Researcher: The target is a SnoaL-like domain-containing protein from Algoriphagus, possibly just one domain of it: MEKQHKNLELIQSFFIAYNQKDMEALGNILDSEITWNIPGEHPLSGLKKGVEEVLDYFKEMEYYQFQAANLVLGVNESFVVDCHQNWTDFNGKRFEVMSCLLWKIQGGKIKEVHNFPGDQKAVNDFFITNGR

The starting minibinder is: DAFRNDLNAMGQMVDFMFEDPGMRELARETYERLREIQNDPAEKERVAEAFKNFMDAAKDYYVDGSDDEEALEEAFRELAEEALQ

Predicted starting complex, target first:
Amino acid sequence: MEKQHKNLELIQSFFIAYNQKDMEALGNILDSEITWNIPGEHPLSGLKKGVEEVLDYFKEMEYYQFQAANLVLGVNESFVVDCHQNWTDFNGKRFEVMSCLLWKIQGGKIKEVHNFPGDQKAVNDFFITNGR
Amino acid sequence: DAFRNDLNAMGQMVDFMFEDPGMRELARETYERLREIQNDPAEKERVAEAFKNFMDAAKDYYVDGSDDEEALEEAFRELAEEALQ
């Protein structure tokens, strides 16, 4: 097996640690001043600041049971670009959207995440309609 | 649900896992098959051990700092064999 770019491995470590609820690992992966932008005008939108707010956002997202699969990626010494399909079969109805994330890595930790959904109106409508 | 959580982690890894084109294709095929299986309890049970072993190896390698690339690849190939029967 050929070793991948360290920044790709960091992103992979985040997904594993988060999905397995390894909070100690997440503290080593996420910068303490991380920002994670959730664009739009829906109840979950906004700039999440710090590890606690980011994790709270992901905890809220668990209710919706989204799945994701990567379509294409790019990497350099400071950034990962990750374009993916997101989907859920929520309350018996399929919702799907493509999104791109721009991950900024600094000091070996995830420092910023910028989210660019392919259809912001559809995302807004989904969370407004299916809000808790 | 551990299977769904592992499947989400794998889906966000599938194009990152390997540089070799043949292994990339195998990884994507394996992931797509596991997506099909997720709604079939008998099939989920059939692959459960191999999937857990792969996710454990992935955690060891990506999260816990293991340099054992052979263990990760071996666990993946066993998962692929089970999933793609």

Modeller: All structures and changes in binding here are predictions, not measurements.

Researcher: The first variant changes the binder from A to V at position 58 and L to K at position 72. A58, in helix 3, grazes the target's I16, while L72, in helix 4, rests on its M1.

Modeller: The pair is predicted to diminish binding sharply, and no reliable pose emerges. Extra bulk at 58 or a charge at 72 could be responsible.

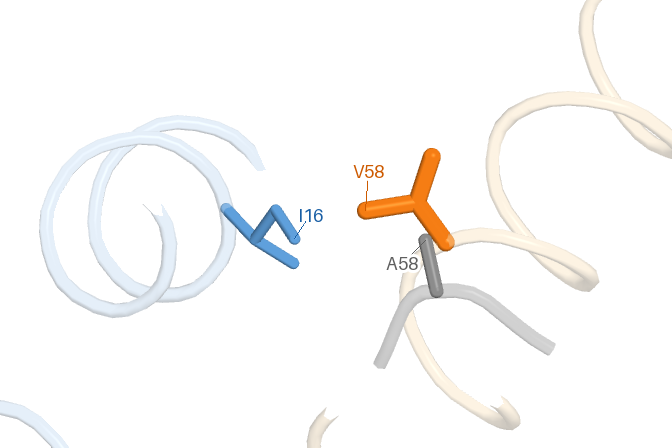
A to V at position 58, overlaid on the earlier pose, with the old side chain gray, the new one orange and the target's I16 blue. Here and below, any dashes link polar atoms that lie close in one sampled model; a bond that most other predictions lack is treated as absent in the text.

Researcher: What about L to E at position 72 alone, again replacing the leucine against the target's M1?

Modeller: That is far inferior by the score, with no dependable placement. Variants with either charge here fare badly, suggesting a need for a hydrophobic side chain, whether for the target or the binder's own fold.

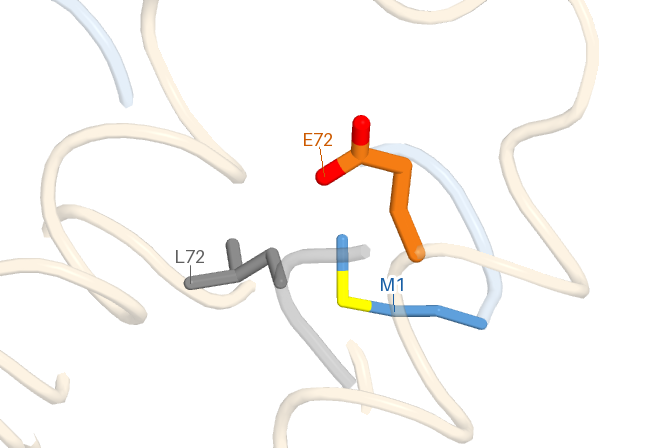
L to E at position 72, overlaid on the earlier pose near the target's M1.

Researcher: In helix 2, R28 hydrogen-bonds to the backbone of the target's N70. How does R to E at position 28 do?

Modeller: It is predicted to diminish binding greatly, leaving the pose uncertain. Glutamate cannot donate that bond, and reversing the charge may be disruptive in itself.

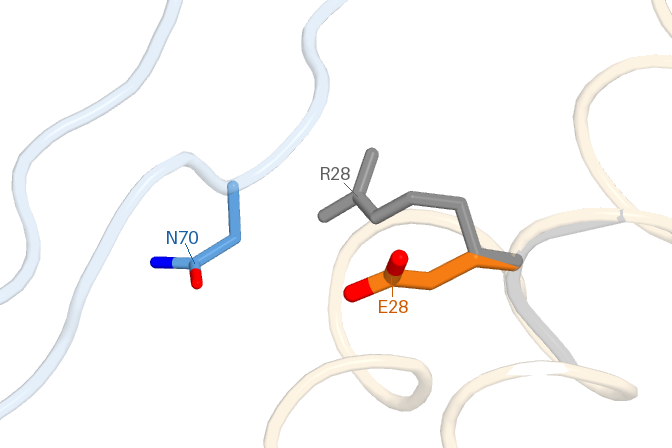
R to E at position 28, overlaid on the earlier pose near the target's N70.

Researcher: Take D to L at position 6 with F to H at position 16. D6 brushes the target's Q20. F16, in a loop, lies against the target's Q12 and L73, and its backbone bonds to Q4 and Q12.

Modeller: By the score this is much inferior, and it has no convincing pose. Histidine may be too polar beside L73, though the mutation at 6 could also contribute.

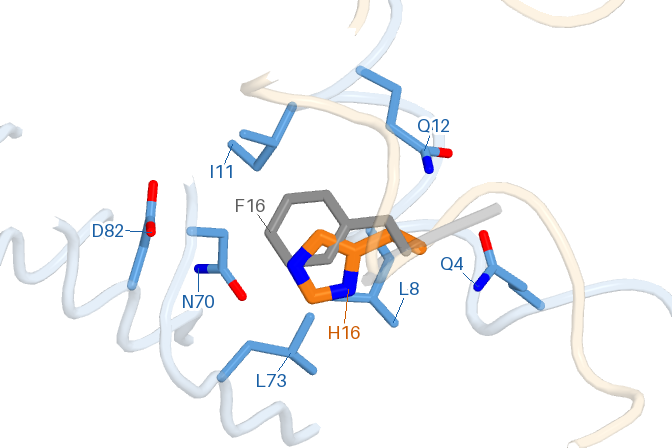
F to H at position 16, overlaid on the earlier pose among the target's Q4, Q12, N70 and L73.

Researcher: And D to E at position 67 with E to H at position 69? D67 forms a salt bridge with the target's K3, and E69 touches its M1.

Modeller: Predicted binding is essentially unchanged, so the starting sequence remains the working design. E67 only skims the target's K3, and H69 its M1 and E2. The salt bridge seems dispensable.

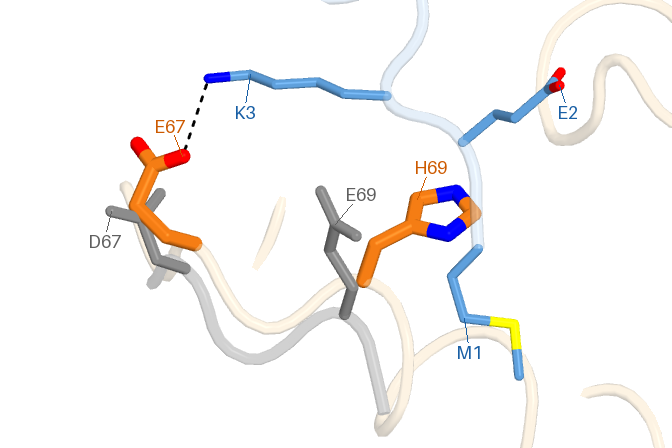
D to E at position 67 and E to H at position 69, beside the target's M1, E2 and K3.

Researcher: A9, in helix 1, sits against the target's N19. What comes of A to S at position 9?

Modeller: It is about level by the score and is not kept. Serine hydrogen-bonds to the target's N19 and F15 backbone, but the binder's F16 stops packing on the target's Q12. The new bonds may merely replace bonds to water.

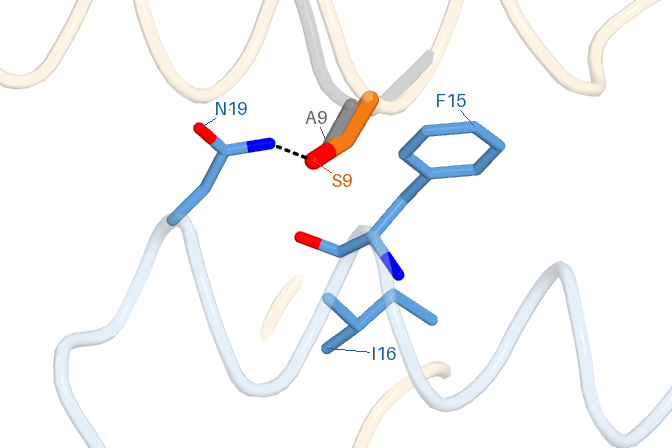
A to S at position 9, beside the target's F15, I16 and N19.

Researcher: Now consider D to N at position 15 and Y to F at position 62. D15, in the loop, touches the target's N70. Y62, in helix 3, covers the target's E9, Q12, S13 and I16.

Modeller: Together they are predicted to boost binding, and this becomes the working design. N15 hydrogen-bonds to the target's N70 backbone, plausibly because an amide can donate where aspartate cannot. F62 keeps tyrosine's partners without the hydroxyl. The binder's R4 gains a bond to the target's Q65 backbone, while R28 loses its bond to N70, so that link appears optional. Neither mutation can be credited separately.

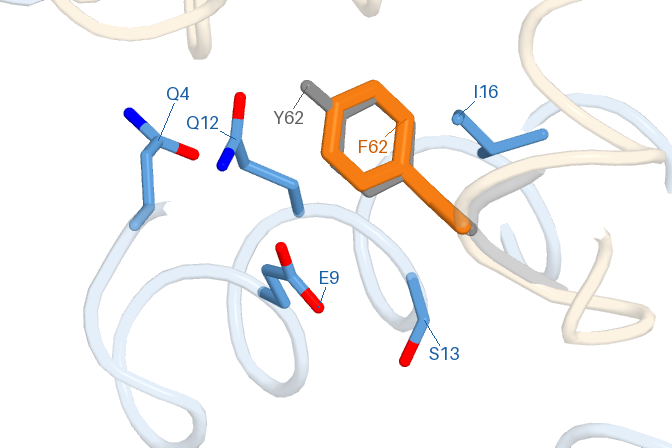
Y to F at position 62, beside the target's E9, Q12, S13 and I16.

Researcher: How about A to Y at position 9 with R to G at position 35? A9 meets the target's N19, and R35 leans on its W87, near the similarly charged R94.

Modeller: The variant is far inferior by the score and cannot be placed reliably. Tyrosine may overcrowd a site that accepts serine, while glycine gives up side-chain packing and may loosen helix 2.

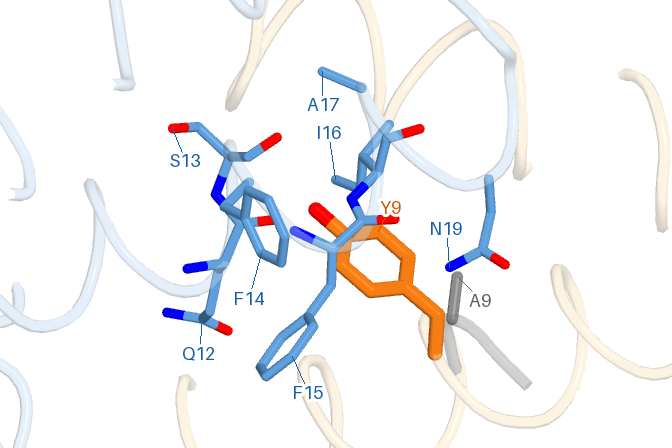
A to Y at position 9, overlaid on the earlier pose near the target's F15, I16 and N19.

Researcher: Suppose we take E to L at position 19 and F to I at position 62. E19, in the loop, touches the target's E2 and Q4, and F62 covers its E9, Q12, S13 and I16.

Modeller: That is predicted to diminish binding. L19 retains only the target's E2, I62 keeps the same partners, and the binder's R4 loses its bond to the target's Q65. A polar residue may suit 19 better, or a flat ring 62.

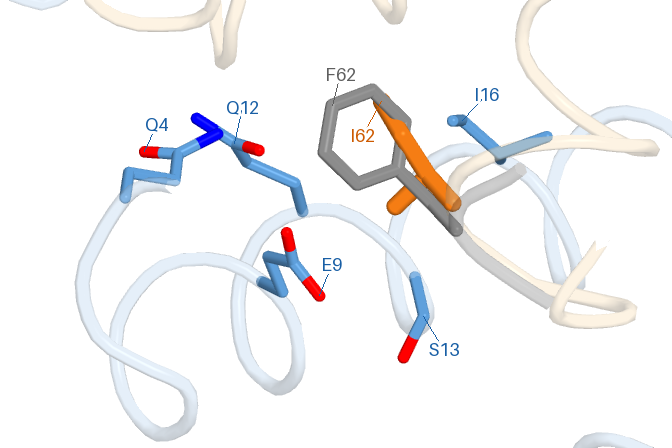
F to I at position 62, beside the target's E9, Q12, S13 and I16.

Researcher: What of F to V at position 16 with F to H at position 62? F16 now packs against the target's N70, V72 and L73, with a backbone bond to Q4. F62 still spans the target's E9 to I16 patch.

Modeller: A steep drop in binding is predicted, with no settled pose. Both large hydrophobic rings go at once, and valine may be too short or histidine too polar.

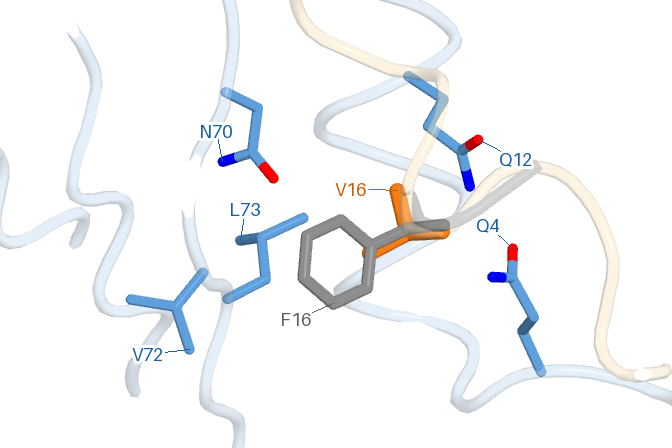
F to V at position 16, overlaid on the earlier pose near the target's N70, V72 and L73.

Researcher: Another pairing is R to S at position 35 and K to F at position 59. R35 rests on the target's W87, while K59 touches its Q20 and forms a salt bridge with its D22.

Modeller: This is markedly inferior by the score, and its pose is unresolved. Serine relieves the like-charge pairing with the target's R94 but probably cannot reach W87, and phenylalanine cannot form the salt bridge. Either loss might matter.

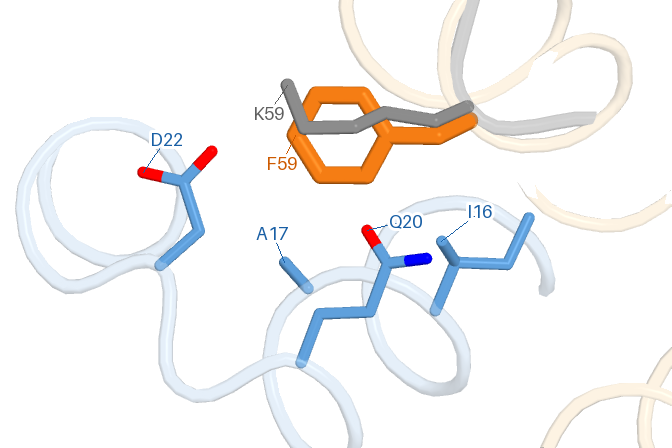
K to F at position 59, overlaid on the earlier pose near the target's Q20 and D22.

Researcher: The binder's N8 bonds to the target's A68 backbone, and Y31 lies on its A69. What happens with N to Y at position 8 and Y to K at position 31?

Modeller: They are predicted to diminish binding heavily, and no trustworthy complex forms. Both sit along a target strand, where added bulk or a charge replacing a ring might spoil the fit.

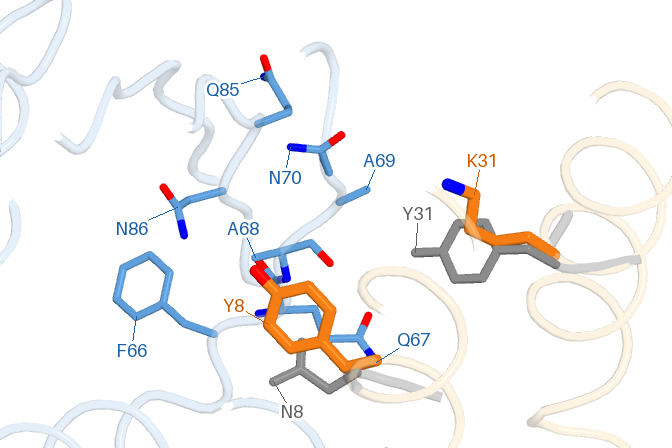
N to Y at position 8 and Y to K at position 31, overlaid on the earlier pose near the target's A68 and A69.

Researcher: Consider R to Y at position 4 and G to S at position 11. R4 packs on the target's Q65 and bonds to its backbone. G11 bonds backbone to backbone with the target's N70.

Modeller: By the score the pair is greatly inferior, without a credible pose. Such close backbone contact may leave no room for a side chain at 11, although losing arginine could matter too.

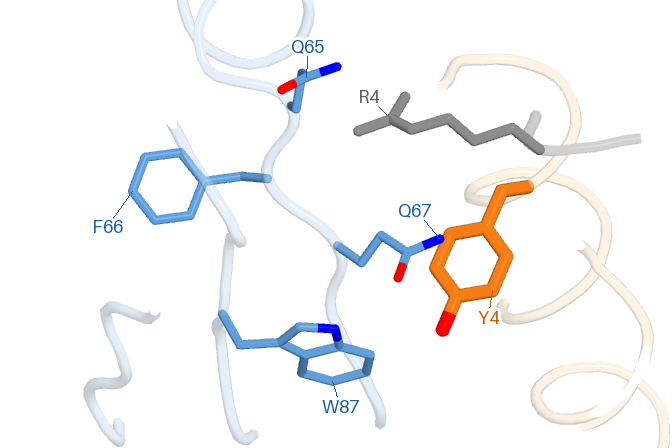
R to Y at position 4, overlaid on the earlier pose near the target's Q65, F66 and Q67.

Researcher: And F to P at position 16 with Y to H at position 31? F16 contacts the target's Q4, N70, V72 and L73, and Y31 its A69.

Modeller: Predicted binding diminishes severely, and the placement is uncertain. Proline removes the aromatic ring and backbone NH, and may distort the loop. Histidine offers less surface than tyrosine. Their effects cannot be separated.

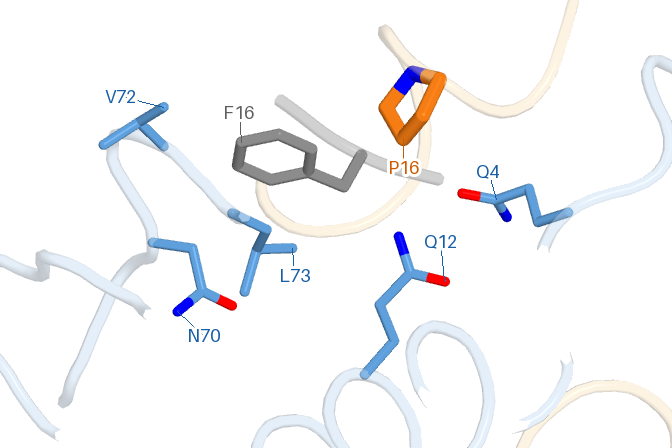
F to P at position 16, near the target's Q4, N70, V72 and L73.

Researcher: What about A to S at position 48 and F to M at position 51? Both are in helix 3, with no lasting target contact.

Modeller: The variant is superior by the score and becomes the working design. Neither new residue holds a contact, and the binder's F62 stops touching the target's E9 and S13. The contacts do not explain the gain; the helices may settle differently.

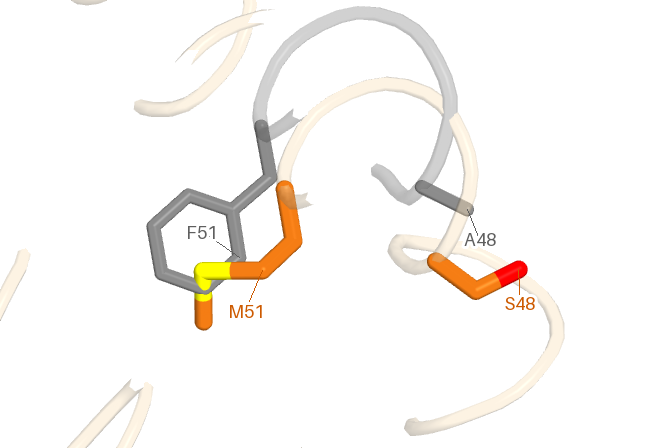
A to S at position 48 and F to M at position 51, with no target residue close enough to draw.

Researcher: M55, in helix 3, only grazes the target's I16 and Q20. How does M to K at position 55 fare?

Modeller: It is predicted to boost binding and joins the working design. K55 bonds to the target's Q20 through its own backbone, and the binder's E19 shifts onto the target's K3 and Q4 backbone. Lysine may suit this polar edge, or act by repositioning the helix.

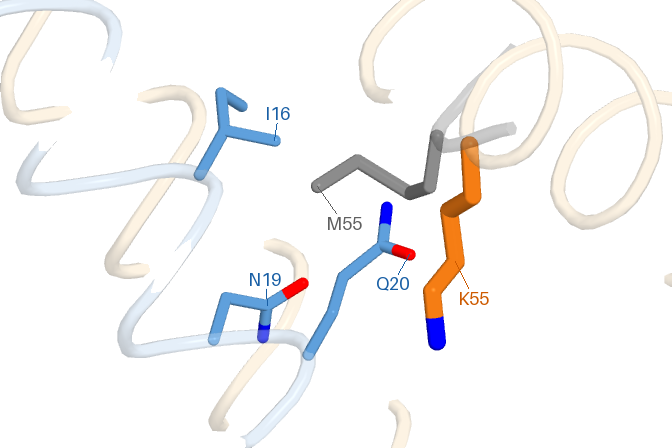
M to K at position 55, beside the target's I16, N19 and Q20.

Researcher: E19 now packs against the target's K3 and Q4 and bonds to the Q4 backbone. What does E to K at position 19 do?

Modeller: It proves far inferior by the score, with no reliable pose. Lysine cannot accept hydrogen bonds and may repel the target's K3. The earlier leucine variant is also consistent with a preference for glutamate.

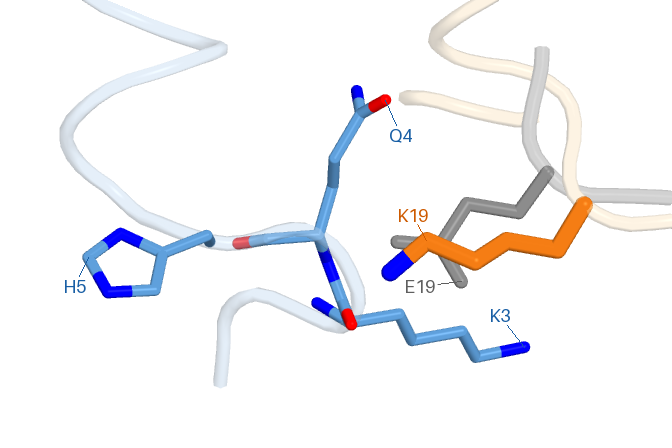
E to K at position 19, overlaid on the earlier pose near the target's K3, Q4 and H5.

Researcher: Which design is best overall?

Modeller: The one carrying N15, S48, M51, K55 and F62. It is far superior to the start by the score, with a confidently predicted interface. Its sequence is: DAFRNDLNAMGQMVNFMFEDPGMRELARETYERLREIQNDPAEKERVSEAMKNFKDAAKDYFVDGSDDEEALEEAFRELAEEALQ

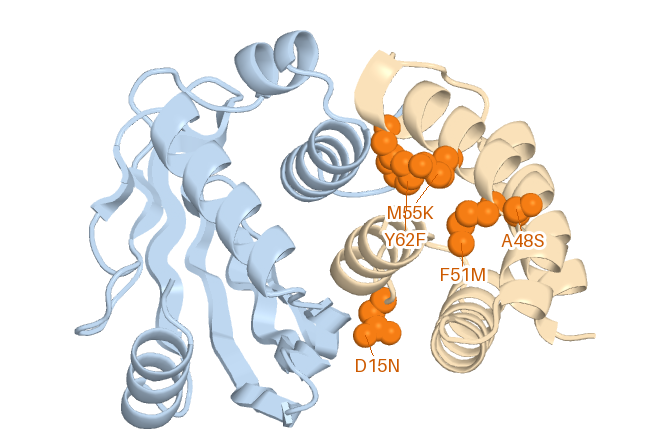
The final complex, with the target pale blue, the binder pale orange and side chains that differ from the start as orange spheres.

Researcher: So what does this target want from a binder?

Modeller: The predictions favor close backbone contact along the target's A68 to L71 strand, made by the binder's N8, G11 and N15, with Y31 alongside. They favor hydrophobic rings at binder positions 16, against the target's I11 and L73, and 62, against its Q12 and I16, with a small residue at 9. Around the rim, they favor long charged side chains on the binder: R4 by the target's Q65, E19 by K3 and Q4, R35 on W87, and K55 and K59 by Q20 and D22.

The clearest things to avoid, each shown by a single mutation, are glutamate at 28 or 72 and lysine at 19. Replacing F16 or Y31, shortening R35 and enlarging G11 also look unfavorable, though that evidence comes only from paired mutations.